A binder for this site on the ribosomal silencing factor RsfS, from Tissierellia, had a mixed surface to satisfy. An exposed strand edge offered backbone hydrogen bonds, while the hydrophobic patches beside it were fringed with charged side chains, which are costly to bury without a partner. All structures and binding outcomes here were computed, and none was measured.

The target sequence: MTTQEKLDIIVKSCEDKKGIDIKVLDIQGMTSIADYFVIVSGNSSTQVDALAREIDEKLSEKGEGPQNLEGKNSSRWIILDFGDIIVHVFHKDEREYYNLERLWEENQDPQEEE

The starting binder, 67 residues long: GIRVTDYRDGRTRTGTITARNVRDFLADLDEAPVPDRPAEFRDSRRRAVARLRRLFEALLARMLALQ

Computed backbone of the complex, before any changes:
């Protein structure tokens, strides 16, 4: 299964479980560790568990289950590591606290492409 | 630079990860307070933090090698 096919399943799983603030970071070429990070939030511990469970189940059904799964007992920050894709499922409070978005500075919107 | 797709609006934007931001993030991971939660939560969180730290340390090393 291609990385893009796996990514599509992950995003759909997040959407199906009403994942909040889904972001996909394409980091190909910056590191050999992974090609993509996926970040998603849940409003409650139950939703965080549901998100992580859905992603795990949908990829495991295709024989592509996570190589590592960390934090699942917390229901606050769960990491699903598929090798080429690393998925972060945060409770909204942990999303705000760790603020992974501070890792990059967004360029201006497309209107400034000149 | 990296590409970031935000699925709230479906827009993809370019961004720049900087070594400074990665270093600052890593420092905050080490200093983050552990919430008053059961020991199992604290252990799971510690392992998640360790995993994330390893990933971003490798990213930082790669960025510095490309200077």

The binder met RsfS with two strands, two helices and a loop between the helices. Each design applied edits to the incumbent, the best binder so far. Edited positions always belong to the binder.

## Design 1: V4Y + Y7W + L55I

With V4Y + Y7W + L55I, the binder was predicted to bind more weakly than the starting design, which stayed the incumbent. On the first strand, Y4 lost valine's contact with target K23, and W7 traded target V24 for E15. In the second helix, I55 added target F37. The larger rings may have fitted the strand edge poorly, but no edit was tested alone.

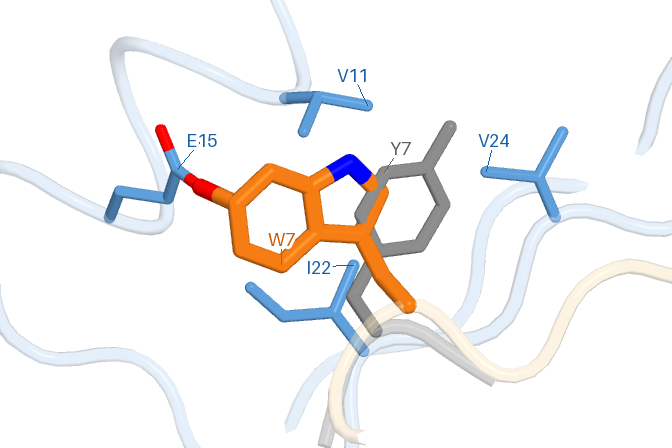
Y7W near target V11, E15, I22 and V24, with the old side chain gray, the new one orange and target residues blue. The close-ups each come from a single predicted structure, whose polar contacts are dashed; the text counts only contacts that most of the models share.

## Design 2: T5V + D24L + F41E

Upon T5V + D24L + F41E, the modelled complex formed far more readily, and this became the incumbent. V5 kept the first strand's backbone hydrogen bond to target V24. In the first helix, L24 grazed target R102, where aspartate had made no steady contact. In the second, E41 stayed against target S74 but left R76. These modest shifts did not explain so large a gain.

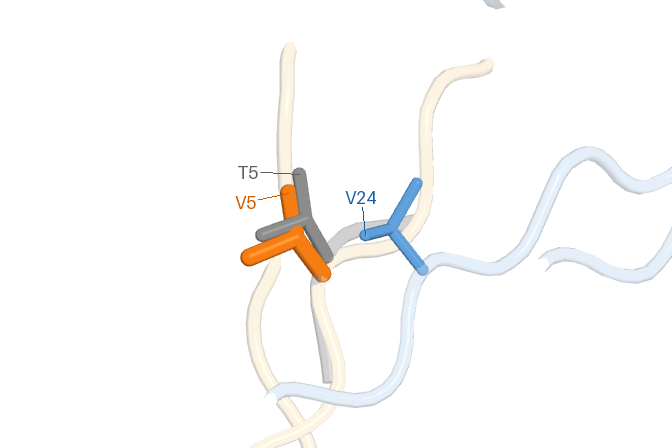
T5V beside target V24.

## Design 3: I2N + R3V + T18Y

As a variant of the incumbent, I2N + R3V + T18Y was a far weaker predicted binder and was dropped. Before, I2 had rested on target I27 and M30, R3 had paired its backbone with target D26, and loop residue T18 had brushed target L103. Afterwards the binder could not be placed reliably, so its new contacts were unknown.

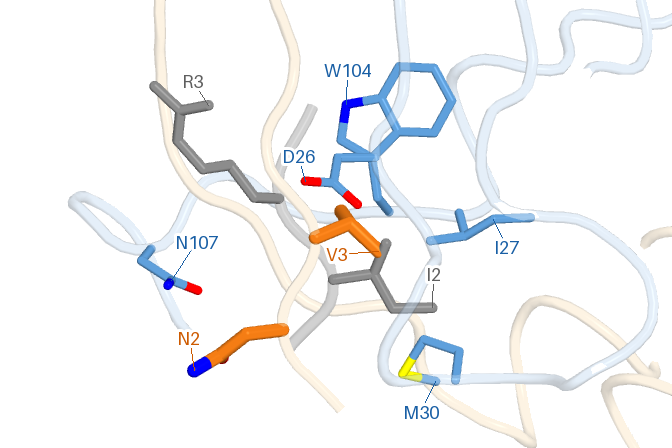
R3V and I2N with target D26, I27, M30, W104 and N107.

## Design 4: R3A

Swapped into the incumbent, R3A greatly impaired predicted binding and was discarded. Again the pose was uncertain. Alanine could in principle make the same backbone bond to target D26, so that contact did not explain the loss. Both alanine and valine removed a positive charge near this acidic residue, which may have mattered.

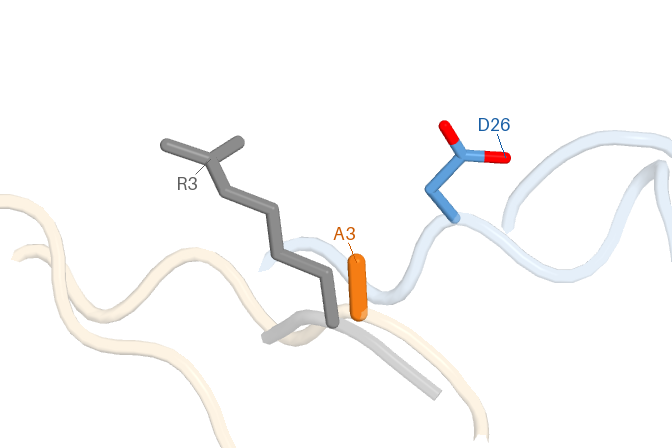
R3A beside target D26.

## Design 5: G15R

G15R gave a binder expected to bind about as strongly as the incumbent, which stayed. On the second strand, glycine had only skimmed target E105, E106 and N107. Arginine lay against target W104 and hydrogen-bonded to its backbone, but binder T14 lost its bonds to target N107. The gain and loss may have cancelled.

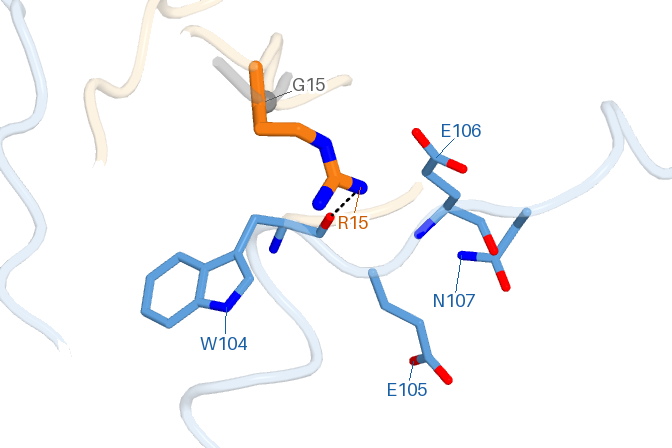
G15R with target W104, E105, E106 and N107.

## Design 6: P33G + R45F

With P33G + R45F, the predicted complex formed more readily, and both edits were carried forward. In the second helix, R45 had made a salt bridge with target E94 but sat close to the like charge of target R76. F45 packed against both, and against target W77. In the loop, the backbone bond from position 33 moved from target Y97 to Y98, while binder A32 picked up Y97. Relieved repulsion, aromatic packing and a more pliable loop could each have helped.

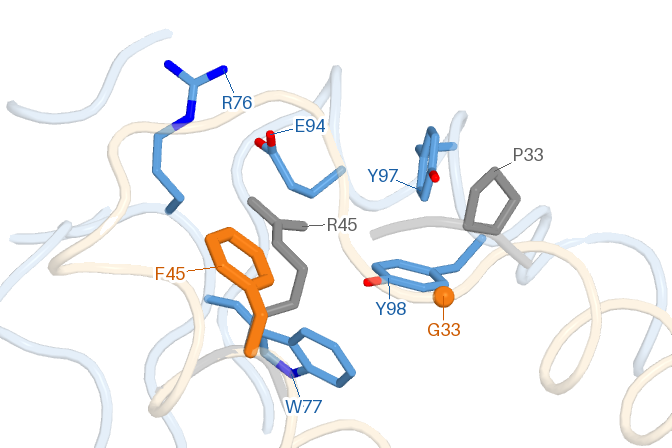
R45F and P33G with target R76, W77, E94, Y97 and Y98.

## Design 7: L29H + P35W

The L29H + P35W variant was a much weaker binder in the model and was set aside. At the first helix's end, H29 kept leucine's contact with target Y98 and added a hydrogen bond to its backbone. But loop residue P35 had nestled against target Y97 and Y98, whereas W35 found no lasting partner, and binder A32 slipped off Y98. The loop's fit against these tyrosines probably suffered.

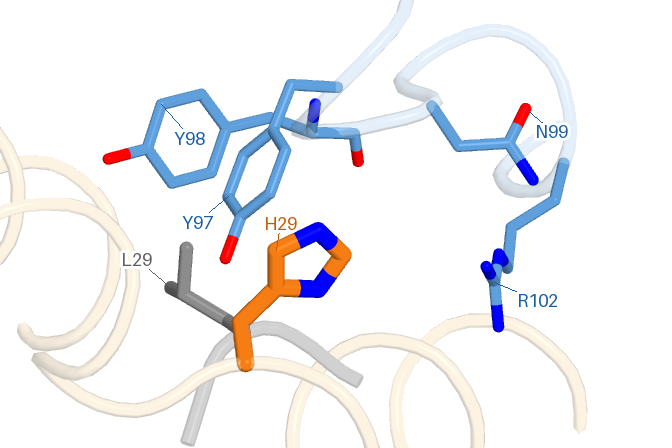
L29H with target Y97, Y98, N99 and R102.

## Design 8: F45L + A48V

Introducing F45L + A48V sharply impaired computed binding, leaving the incumbent in place. L45 still touched target W77 but lost R76 and E94. One helical turn along, V48 added target I79 to alanine's contact with W77. Leucine may have covered this patch less well than a flat ring, though valine, a poorer helix former than alanine, could share the blame.

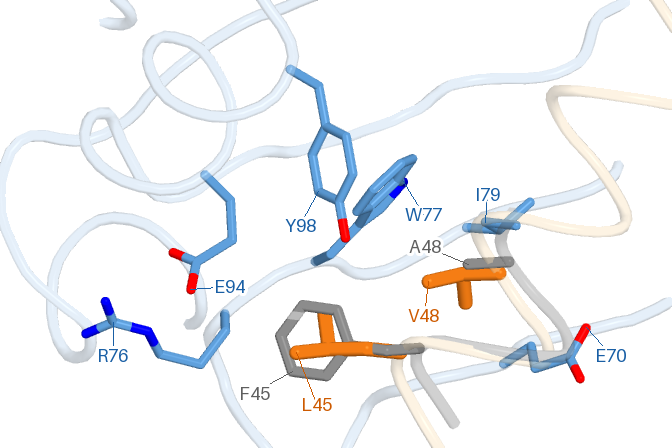
F45L and A48V with target E70, R76, W77, I79, E94 and Y98.

## Design 9: I2S + R13Q

The binder carrying I2S + R13Q was predicted to bind about as well as the incumbent and was not adopted. S2 gave up most of isoleucine's packing against target I27 and M30. On the second strand, Q13 replaced a salt bridge to target E106 with a hydrogen bond and packing. Neither original side chain appeared essential.

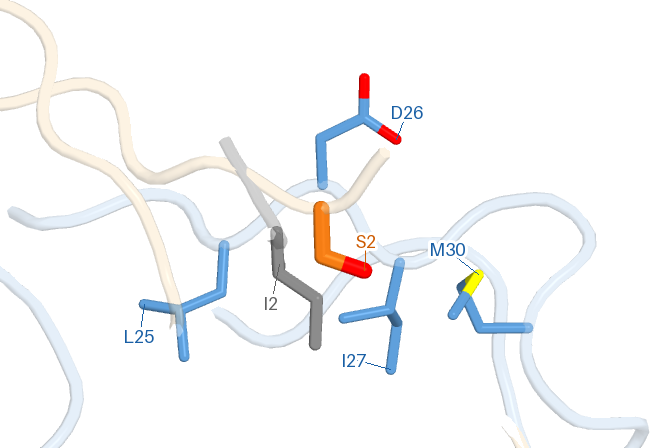
I2S with target L25, D26, I27 and M30.

## Design 10: R8I + L24A + R62K

Upon R8I + L24A + R62K, the modelled complex formed about as readily, so the incumbent stood. I8 removed a positive charge near target K23 but made no stable contact. A24 still touched target R102, and K62, late in the second helix, still touched target M30. With that packing preserved, these positions seemed tolerant.

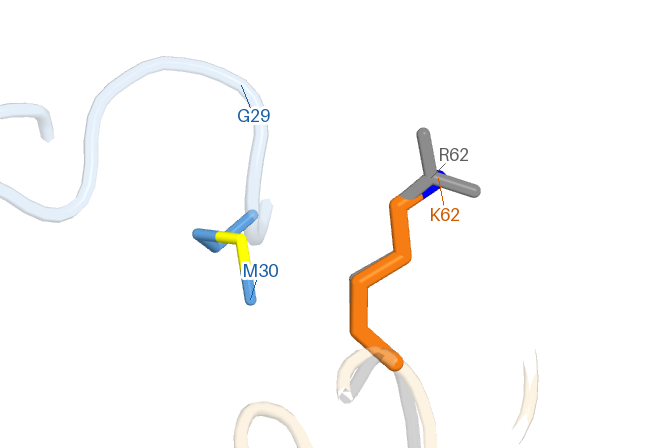
R62K beside target G29 and M30.

## Design 11: F45W

As a variant of the incumbent, F45W was a weaker predicted binder and was not kept. Tryptophan retained target R76, W77 and E94, reached S74 and hydrogen-bonded to Y98. Elsewhere, binder P35 came off target Y98 and binder R51 lost its salt bridge to target E70, although binder R47 gained one. The larger ring may have improved its own contacts by disturbing its neighbours.

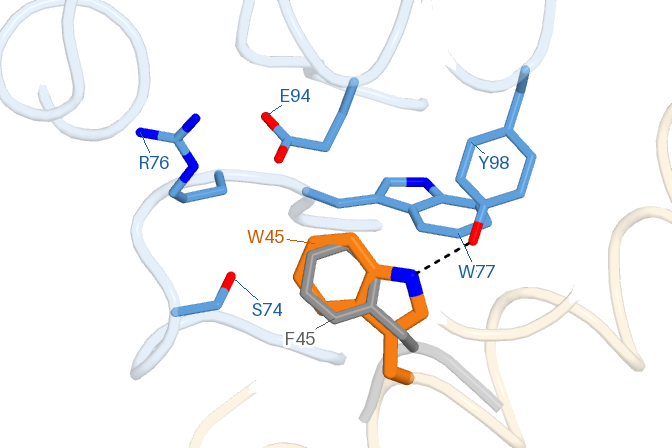
F45W with target S74, R76, W77, E94 and Y98.

## Design 12: G15R

Swapped into the current incumbent, G15R boosted predicted binding and was carried forward. Arginine again replaced glycine's glancing contacts with packing on target W104, despite nearby target K23's like charge, and binder T14 again let go of target N107. Binder N21 gained hydrogen bonds to the backbone of target R102 and E105, and binder D6 no longer sat near the like charge of target E106. The same edit had been neutral before P33G + R45F, so its value may have depended on the rest of the interface.

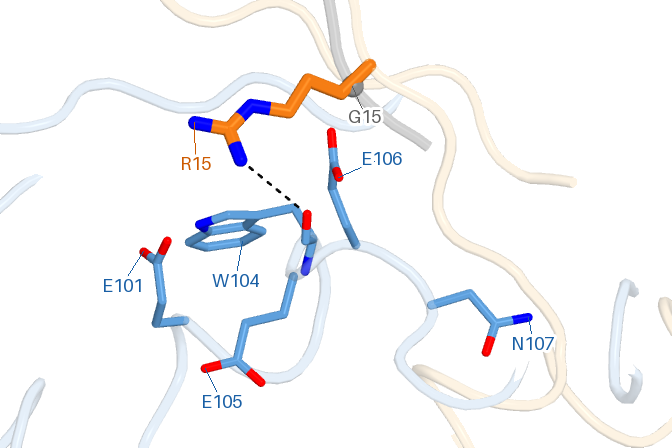
G15R with target E101, W104, E105, E106 and N107.

## Design 13: G33W

With G33W, the binder was expected to bind more weakly, and glycine stayed. The loop's backbone bond moved from target Y98 back to Y97, as with proline. Binder A32 lost its hold on Y97, and binder L29 lost Y98. Glycine may have allowed a close-fitting turn that neither proline nor tryptophan adopted easily.

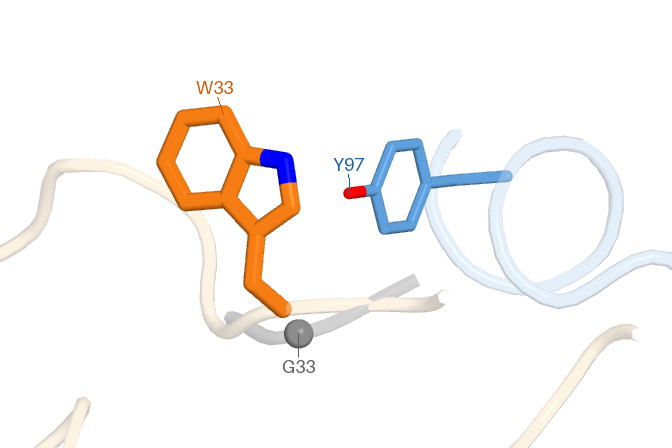
G33W beside target Y97.

## Design 14: V22K + E41Q + F56M

After V22K + E41Q + F56M, the computed complex formed far less readily, and the edits were dropped. In the first helix, K22 packed and hydrogen-bonded against target L103, which valine had only grazed. Q41 kept target S74. In the second helix, F56 had spanned target L25, F37 and L103, but M56 retained just L103. Thinner hydrophobic packing was a plausible cause, though it was not isolated.

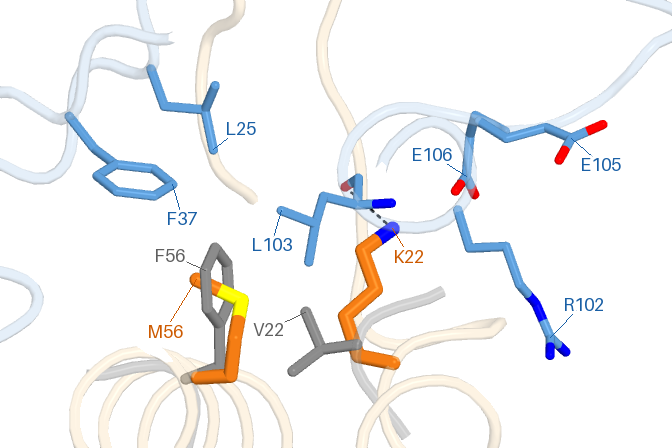
F56M and V22K with target L25, F37, R102, L103, E105 and E106.

## Design 15: R15K + N21E + F25L

R15K + N21E + F25L made a far weaker predicted binder, and the incumbent remained. K15 stayed on target W104 and gained hydrogen bonds to the target backbone. In the first helix, E21 lost asparagine's bonds to the backbone of target R102 and E105, and L25 lost phenylalanine's contacts with target N99 and R102. Charged glutamate cannot donate side-chain hydrogen bonds as asparagine does, and leucine covers less surface, so either could have loosened this helix.

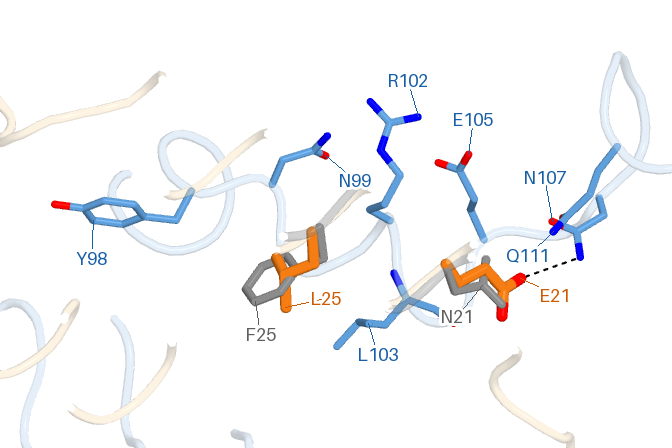
F25L and N21E with target Y98, N99, R102, L103, E105, N107 and Q111.

## Design 16: L52G + R54N + L59Y

Putting L52G + R54N + L59Y into the second helix severely impaired modelled binding, and none was kept. G52 gave up leucine's packing on target F37 and W77, N54 lost a faint contact with target I33, and Y59 exchanged target M30 and T31 for F37. Binder F45 and A48 also left target W77. Glycine may have both opened a cavity and destabilized the helix.

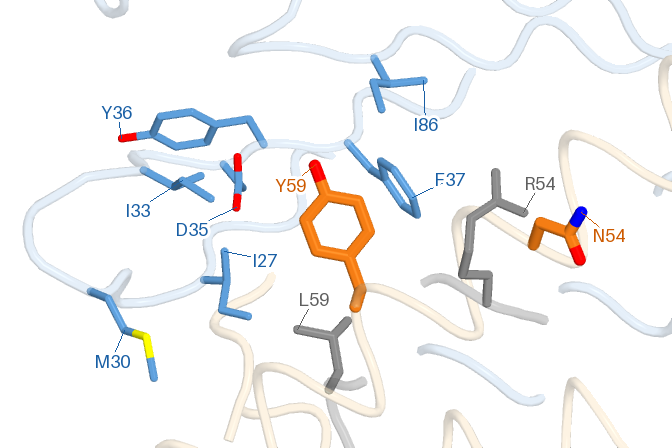
L59Y and R54N with target I27, M30, I33, D35, Y36, F37 and I86.

## Design 17: V5T + L59I

The V5T + L59I binder was predicted to bind about as strongly as the incumbent and did not replace it. T5 kept the backbone bond to target V24, while I59 held target I27 and M30 but lost T31. Restoring threonine at little apparent cost suggested that T5V had not driven design 2's gain.

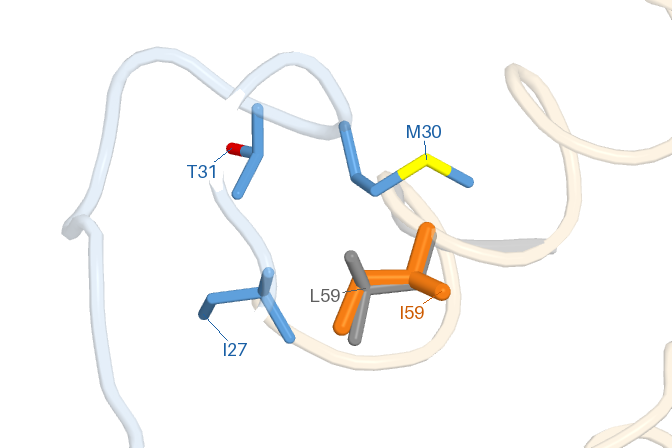
L59I with target I27, M30 and T31.

## What the target wants

The overall best was design 12, carrying T5V + G15R + D24L + P33G + F41E + R45F. It had a confidently modelled interface and far stronger predicted binding than the start.

Its sequence: GIRVVDYRDGRTRTRTITARNVRLFLADLDEAGVPDRPAEERDSFRRAVARLRRLFEALLARMLALQ

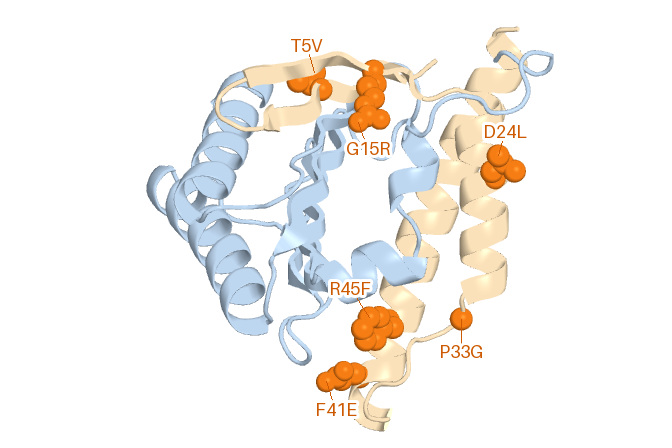
The final complex, with the target pale blue, the binder pale orange and side chains that differ from the start as orange spheres.

The predictions favored a first strand paired with the backbone of target I22, V24 and D26, with arginine at binder position 3. They also favored arginine at 15 against target W104, a compact G33 and P35 loop over target Y97 and Y98, and phenylalanine at 45 against target R76, W77 and E94.

Evidence from combined edits was less certain. It favored a hydrogen-bond donor at binder 21, phenylalanine at 25 against target N99, L100, R102 and L103, and large hydrophobic side chains at 52 and 56 over target L25, F37, W77 and L103. Binder positions 2, 5, 8, 13, 24, 59 and 62 tolerated some change.

The predictions argued against removing the binder's R3, shrinking its buried helix side chains or putting tryptophan at 33 or 45. An extra local contact was no assurance of better predicted binding when neighbouring residues lost theirs.